Interviewer: What is the target?

Designer: A bacterial cold shock domain-containing protein. Our binder is an antibody Fv, and all structures and binding outcomes here are model predictions rather than measurements.

Interviewer: The target sequence is MATGTIKKLVGDRGFGFIQTEDGSDIFFHRSQVEGDAFDTLREGQTVSYEKGTDPRRGKPQAEKVSPA

The starting antibody is VH: QVQLQQSGPELVKPGASVKMSCKASGYTFTRYSIGWVKQRTGQGLEWIGEIALRSGNKYYNEKFKDKATLTADKSSNTAYMQLSSLTSEDSAVYFCARLNVRLFYSLDYWGQGTTVTVSS VL: DIELTQSPASLSASVGETVTITCRASGNIADFLAWYQQKQGKSPQLLVYKASKLADGVPSRFSGSGSGTQYSLKINSLQPEDFGSYYCQHNDYETSATFGGGTKLEIK

Modelled complex:
Amino acid sequence: MATGTIKKLVGDRGFGFIQTEDGSDIFFHRSQVEGDAFDTLREGQTVSYEKGTDPRRGKPQAEKVSPA
Amino acid sequence: QVQLQQSGPELVKPGASVKMSCKASGYTFTRYSIGWVKQRTGQGLEWIGEIALRSGNKYYNEKFKDKATLTADKSSNTAYMQLSSLTSEDSAVYFCARLNVRLFYSLDYWGQGTTVTVSS
Amino acid sequence: DIELTQSPASLSASVGETVTITCRASGNIADFLAWYQQKQGKSPQLLVYKASKLADGVPSRFSGSGSGTQYSLKINSLQPEDFGSYYCQHNDYETSATFGGGTKLEIK
């Protein structure tokens, strides 16, 4: 369980980035947002998430993303 | 009910351009993308690209970025594709389809197709 | 870039038979795969999205399965209206949409 701030939303492509507490960015796909709520998210919003790996890219991603 | 109505068939000469339309109805046009697909006679489906109607952003298959130009008119709920410098390889049926990000980028509704015939 | 290899290219079957069509991806596509049916002279129609979820109105005799790089479309108890061409498609948030080569399903 971690918290971060939504840095960027690319709504037409269905993904975004969370700025982590250490200042780095972590990618997330809309399917990783709890309750199918991607469209309710806003840039600057604080969220909680778990760190995981995107099986398609083999790179870190945020999972179980929800409002904090 | 969702419908995508495409413009009628085109018979054109090599070297010319053609612009076809895809008029959407039955849903909020700006909440989706419109994708374009090529099918030559007896052949499979080939992705051309998409236009995201909310942002206006366009995403092309590299093969088609110098061939196709995607535009839209939000006031008429119409997407357009222009093909330039036509050759016989451009003779095909061209479909528009609604791209649904919520259905994992699938194409959930399709137009009836526009046939382009490039005659030499 | 992802390539999709669909097999078989063509298939003959009788009404009432069960058939399976496969789609192999050149890399892990994590269930970002759809299946389409195209009847002769018509536009394609969505059958399956996210590898295994049926689109609205699609009969339950259709089912999609698979994961990673290997995916299948199964049609149980073929009906006369099921004959036509079938295409798999990969599309995702990175814009590299691509189609498989298609499978023509013909009545025996």

Numbering each chain sequentially, where is the site?

Designer: It spans the target's loop residues G11, D12, R13, P55, R56 and R57, strand residues G14, F15, F27 and H29, and helical residues R30, S31 and D39. The heavy chain mainly meets D12 and R13, while the light chain covers the aromatics and the R56 loop.

Interviewer: Should I expect heavy-chain Y59R/Y105H to leave binding intact, or change it?

Designer: Change it, for the worse, the model says. Y59 hydrogen-bonds to target D12 and rests against R13, whereas arginine puts like charge beside R13. Histidine at 105 keeps the bond to target H29 but loses tyrosine's packing and backbone bond with R13. Both mutations plausibly loosen the hold on R13, so we keep the starting design.

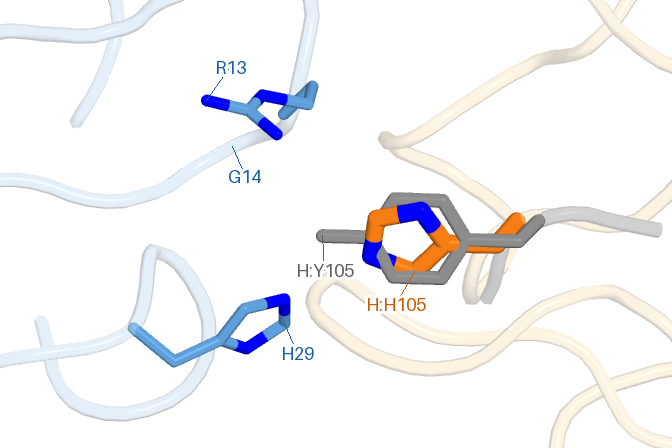
Heavy-chain Y105H near target R13, G14 and H29, with the old side chain gray, the new one orange and the target blue. Each close-up shows one of several predicted models, with close polar atoms joined by dashes; a bond that most other predictions lack is treated as absent in the text.

Interviewer: How is the favourability of binding affected by heavy-chain A52L/V101I with light-chain Y93N?

Designer: It is predicted to fall sharply. A52 sits against target D12, V101 grazes D12, G14 and R30, and Y93 covers F15, F27 and H29 while hydrogen-bonding to D54. Leucine might crowd D12, but the model finds no reliable pose, so the cause stays open.

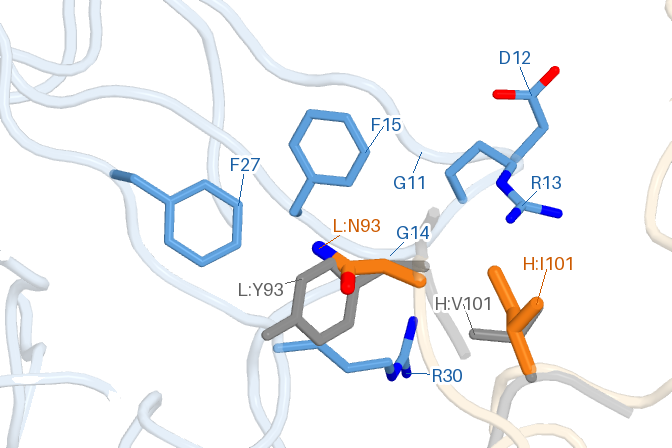
Light-chain Y93N and heavy-chain V101I near target D12, R13, F15 and F27.

Interviewer: Would heavy-chain V101D/Y105W with light-chain D92Y hurt how the antibody sticks?

Designer: Yes, it's predicted to hurt badly, leaving no dependable pose. D92 gives up its salt bridge to target R56, tryptophan lacks Y105's hydroxyl, and aspartate at 101 could bring like charge near target D12. Any of these might contribute.

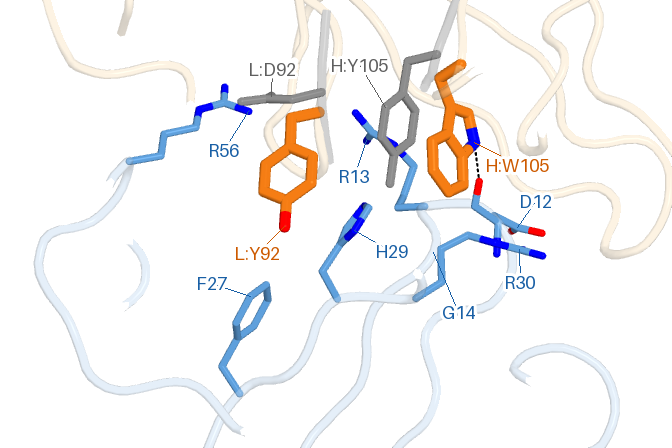
Heavy-chain Y105W and light-chain D92Y near target R13, H29 and R56.

Interviewer: Is binding enhanced by heavy-chain F104R with light-chain Y93N/T95P?

Designer: Yes, enhanced in the prediction, and this becomes the current lead. N93 stays against target F15 and H29, trading the D54 bond for hydrogen bonds to R56 and the R13 backbone. P95 settles against R13, and light-chain D92 gains a salt bridge to R57.

That may outweigh the losses: R104 only brushes target S31, where phenylalanine rested, and heavy-chain N57 and Y59 stop hydrogen-bonding to D12. No mutation gets sole credit, but Y93N evidently can be accommodated.

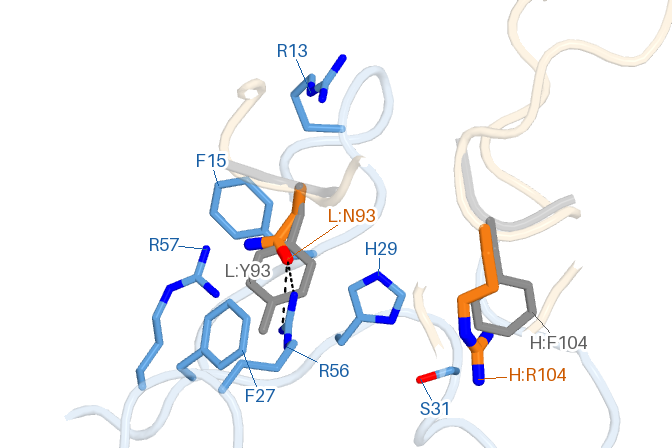
Light-chain Y93N and heavy-chain F104R near target R13, F15, H29, S31 and R56.

Interviewer: Should I expect light-chain I29N/E94Y to change binding?

Designer: Yes, much for the worse, as modelled. E94 now forms a salt bridge with target R57, which neutral tyrosine cannot replace. I29 hardly reaches target R56, though a polar substitute might unsettle its own loop. The variant's placement is too uncertain to check either idea.

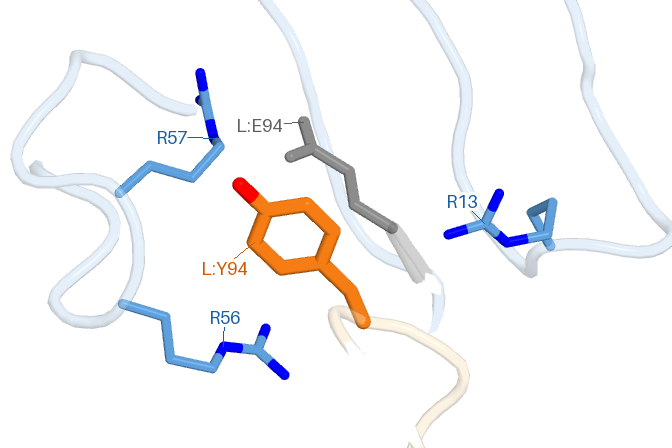
Light-chain E94Y near target R13, R56 and R57.

Interviewer: What do heavy-chain S33N/N57K do to the favourability of binding?

Designer: It goes up in the model, and both carry forward. Position 33 goes from no steady contact to skimming target D12 and R13, while 57 loses its faint touch on D12. These small shifts don't explain the gain.

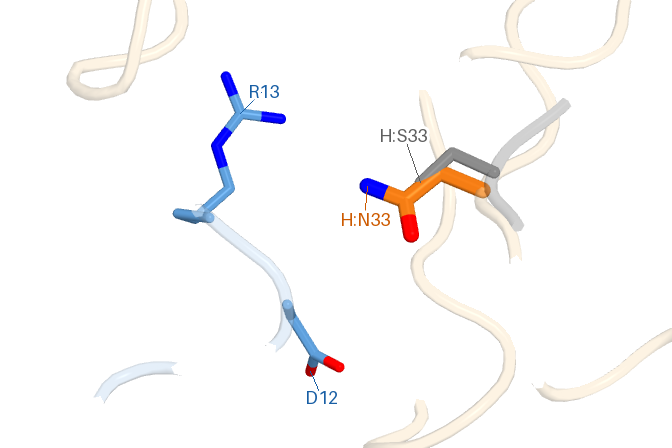
Heavy-chain S33N near target D12 and R13.

Interviewer: Would heavy-chain S55D/Y59V with light-chain F32L hurt binding?

Designer: Yes, severely, the prediction says, and no convincing pose remains. S55 hydrogen-bonds to target D12, so aspartate would set acid against acid. The other mutations remove aromatic rings, Y59 from target R13 and F32 from H29 and R56, and smaller side chains may cover them poorly.

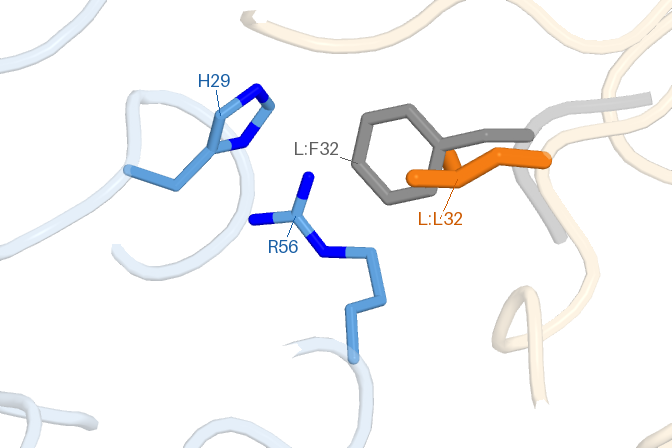
Light-chain F32L, overlaid on the earlier design's pose, near target H29 and R56.

Interviewer: Is binding enhanced by heavy-chain R54S/S55T with light-chain E94D?

Designer: No, predicted binding is greatly diminished, with no trustworthy pose. R54 offers positive charge just within reach of target D12, and serine removes it. Threonine keeps S55's hydroxyl but adds a branch beside D12, while aspartate keeps E94's charge with less reach toward target R57. Geometry may matter as much as chemical class.

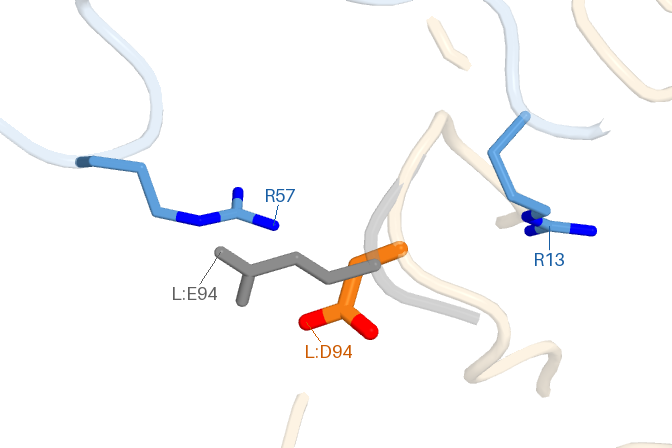
Light-chain E94D, overlaid on the earlier design's pose, near target R13 and R57.

Interviewer: Should I expect heavy-chain S55D/Y105N with light-chain P95K to leave binding intact?

Designer: No, expect a large loss, and the model cannot place the antibody reliably. Aspartate again threatens repulsion from target D12. Asparagine is probably too short to link target R13 and H29 as Y105 does, and lysine brings positive charge where proline touches R13.

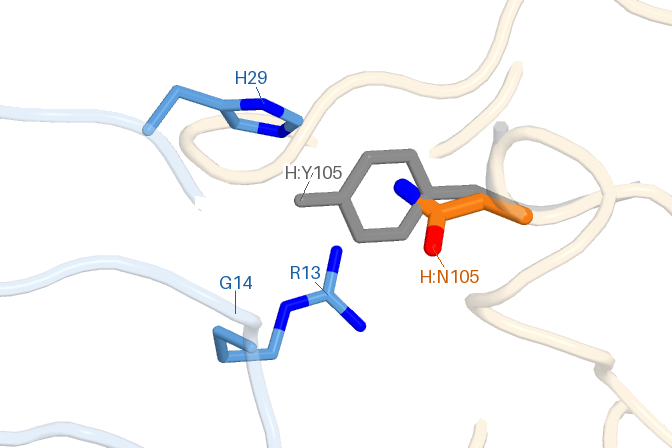
Heavy-chain Y105N, overlaid on the earlier design's pose, near target R13, G14 and H29.

Interviewer: How does the favourability of binding respond to heavy-chain Y59N with light-chain N28R?

Designer: It drops steeply in the prediction. Y59's ring lies against target R13, and asparagine offers much less surface. N28 touches target P55, so arginine there could be repelled by neighbouring R56. Without a settled pose, both are inferences.

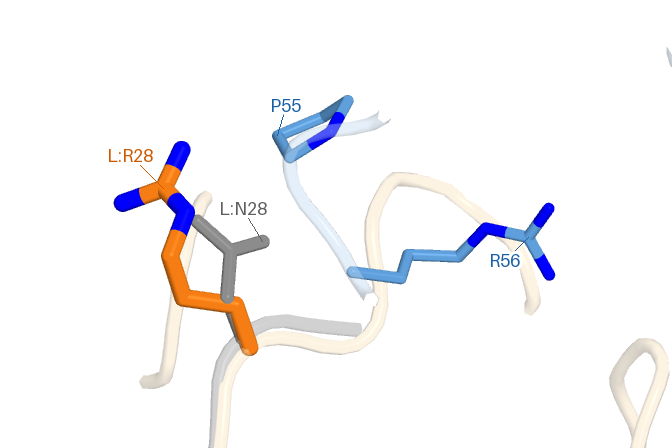
Light-chain N28R, overlaid on the earlier design's pose, near target P55 and R56.

Interviewer: Would heavy-chain A52E with light-chain P95Y hurt binding?

Designer: Yes, it's predicted to hurt a great deal, and the pose becomes unreliable. Glutamate adds bulk and like charge where alanine meets target D12. Tyrosine replaces a compact, rigid proline against target R13, and may crowd it or reshape the antibody loop.

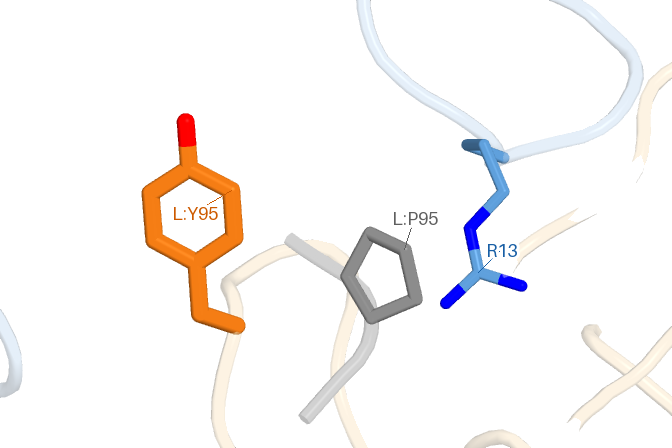
Light-chain P95Y, overlaid on the earlier design's pose, near target R13.

Interviewer: Does light-chain D92Y alone enhance binding?

Designer: No, computed binding is far weaker, with no credible pose. This step isolates the position. D92 forms salt bridges with target R56 and R57 and a backbone hydrogen bond to R13. Losing the charge probably costs those bridges, though tyrosine's bulk may also interfere.

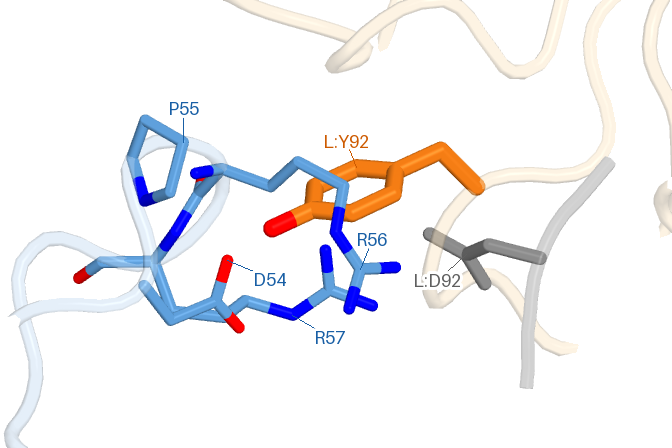
Light-chain D92Y, overlaid on the earlier design's pose, near target D54, P55, R56 and R57.

Interviewer: Should I expect heavy-chain R102E with light-chain D92S/N93Y to change binding?

Designer: Yes, for the worse, by a wide predicted margin. R102 pairs with target D39 while sitting near R30; glutamate instead pairs with R30 and faces like charge at D39. S92 keeps the backbone bond to target R13 but loses the salt bridges, and light-chain E94 switches from R57 to R56.

Y93 makes broad contact, including target F27 and D54, yet that doesn't rescue the design. Losing the acid at 92 is a likely contributor, consistent with D92Y.

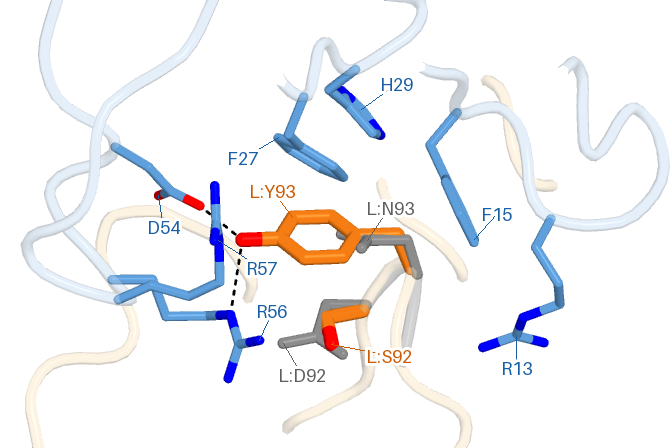
Light-chain D92S/N93Y near target R13, F15, F27, D54, R56 and R57.

Interviewer: How is the favourability of binding affected by heavy-chain S106A?

Designer: It is predicted to go up, so alanine joins the current lead. Neither residue has steady contact with the target. An effect on the loop carrying neighbouring Y105 is conceivable, but the contacts don't explain it.

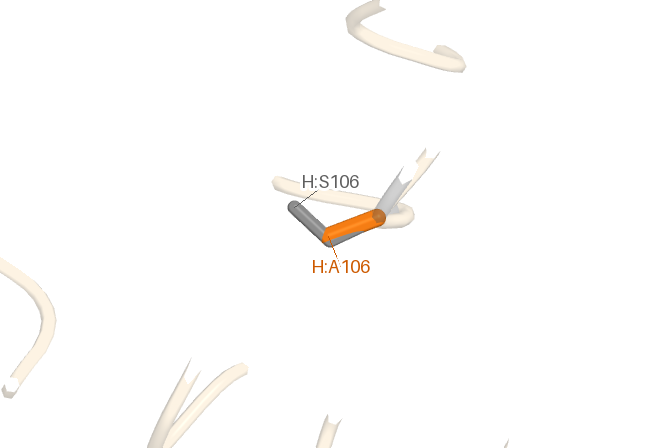
Heavy-chain S106A, with no target residue close enough to be drawn.

Interviewer: Would heavy-chain V101I/Y105L with light-chain N93Y hurt binding?

Designer: Yes, heavily, according to the model, which finds no firm pose. Leucine cannot make Y105's side-chain hydrogen bonds to target H29 and the R13 backbone, a plausible cause. Isoleucine also enlarges V101, now against R13, and tyrosine replaces the compact N93 beside target F15, F27 and H29.

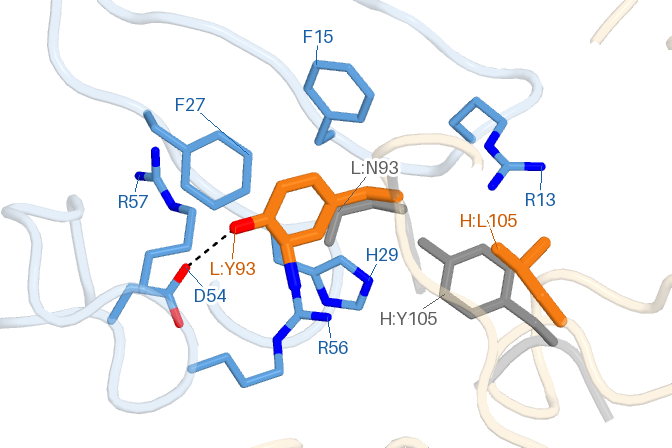
Light-chain N93Y and heavy-chain Y105L near target R13, F15, H29 and R56.

Interviewer: Is binding enhanced by heavy-chain S55N with light-chain F32S/N93Q?

Designer: No, it's predicted to be much diminished, and the placement is doubtful. Serine strips away F32's cover of target H29 and R56. The other mutations stay polar but grow, which could misalign S55's hydrogen bond to target D12 and N93's to R56.

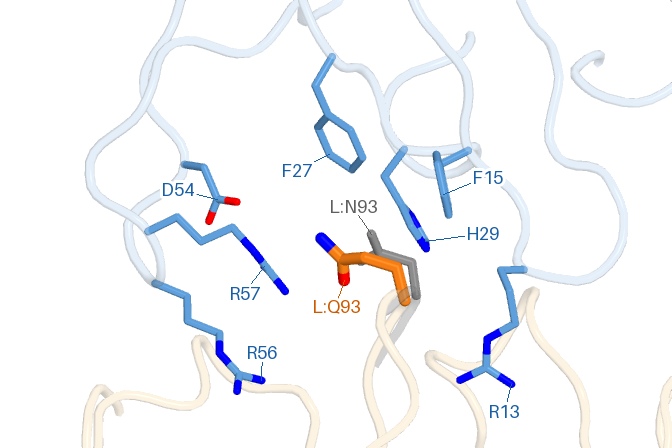
Light-chain N93Q near target R13, F15, H29 and R56.

Interviewer: Should I expect heavy-chain K58T/V101I with light-chain N91G to leave binding intact, or change it?

Designer: Change it, for the better, in the prediction, and all are kept. Position 58 has no steady target contact either way, and glycine drops N91's slight touch on target R13. I101 trades packing against R13 for glancing contact with G11 through G14 and R30, while light-chain N93 leaves F27. The contacts don't account for the gain, but V101I is tolerated here, so its earlier companions may explain those losses.

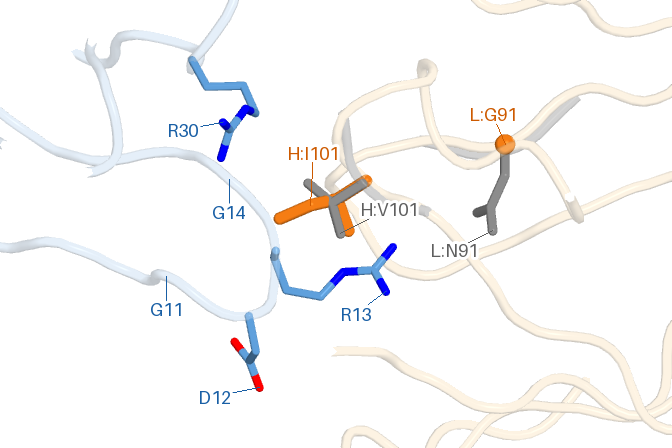
Heavy-chain V101I and light-chain N91G near target G11, D12, R13, G14 and R30.

Interviewer: Which design is best overall?

Designer: That one, with a confidently modelled interface and far better predicted binding than the start. It carries heavy-chain S33N/N57K/K58T/V101I/F104R/S106A and light-chain N91G/Y93N/T95P.

Its sequence is VH: QVQLQQSGPELVKPGASVKMSCKASGYTFTRYNIGWVKQRTGQGLEWIGEIALRSGKTYYNEKFKDKATLTADKSSNTAYMQLSSLTSEDSAVYFCARLNIRLRYALDYWGQGTTVTVSS VL: DIELTQSPASLSASVGETVTITCRASGNIADFLAWYQQKQGKSPQLLVYKASKLADGVPSRFSGSGSGTQYSLKINSLQPEDFGSYYCQHGDNEPSATFGGGTKLEIK

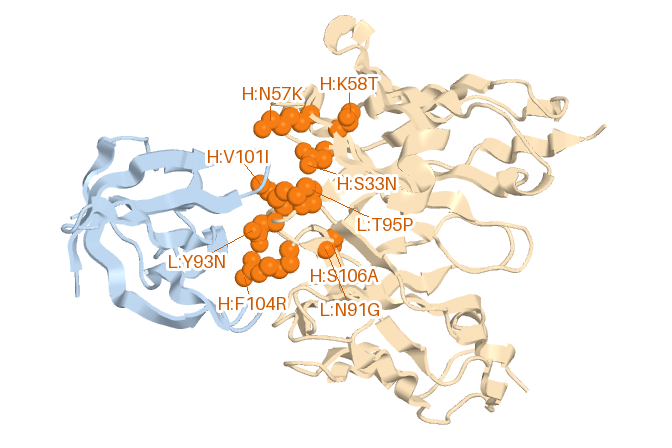
The whole final complex, with the target pale blue, the binder pale orange and side chains that differ from the start as orange spheres.

Interviewer: So what does this target want from a binder?

Designer: The predictions favor acids facing its arginines: light-chain D92 for R56 and R57, which has the clearest evidence, and heavy-chain E50 for R13. They favor heavy-chain Y105 linking target R13 and H29, light-chain F32 against H29 and R56, and compact, polar light-chain N93 reaching F15, H29 and R56. Target D12 appears to suit small neutral partners, heavy-chain A52 and S55, while target D39 pairs with heavy-chain R102.

They argue against acids or extra bulk beside target D12, new positive charge at heavy-chain 59 or light-chain 28 and 95, and replacing heavy-chain Y59 and Y105 or light-chain F32, D92 and E94. Most of those warnings rest on combined mutations, so they are tentative. Predicted gains come from keeping the central contacts while adjusting light-chain 93 and 95 and positions with little direct contact.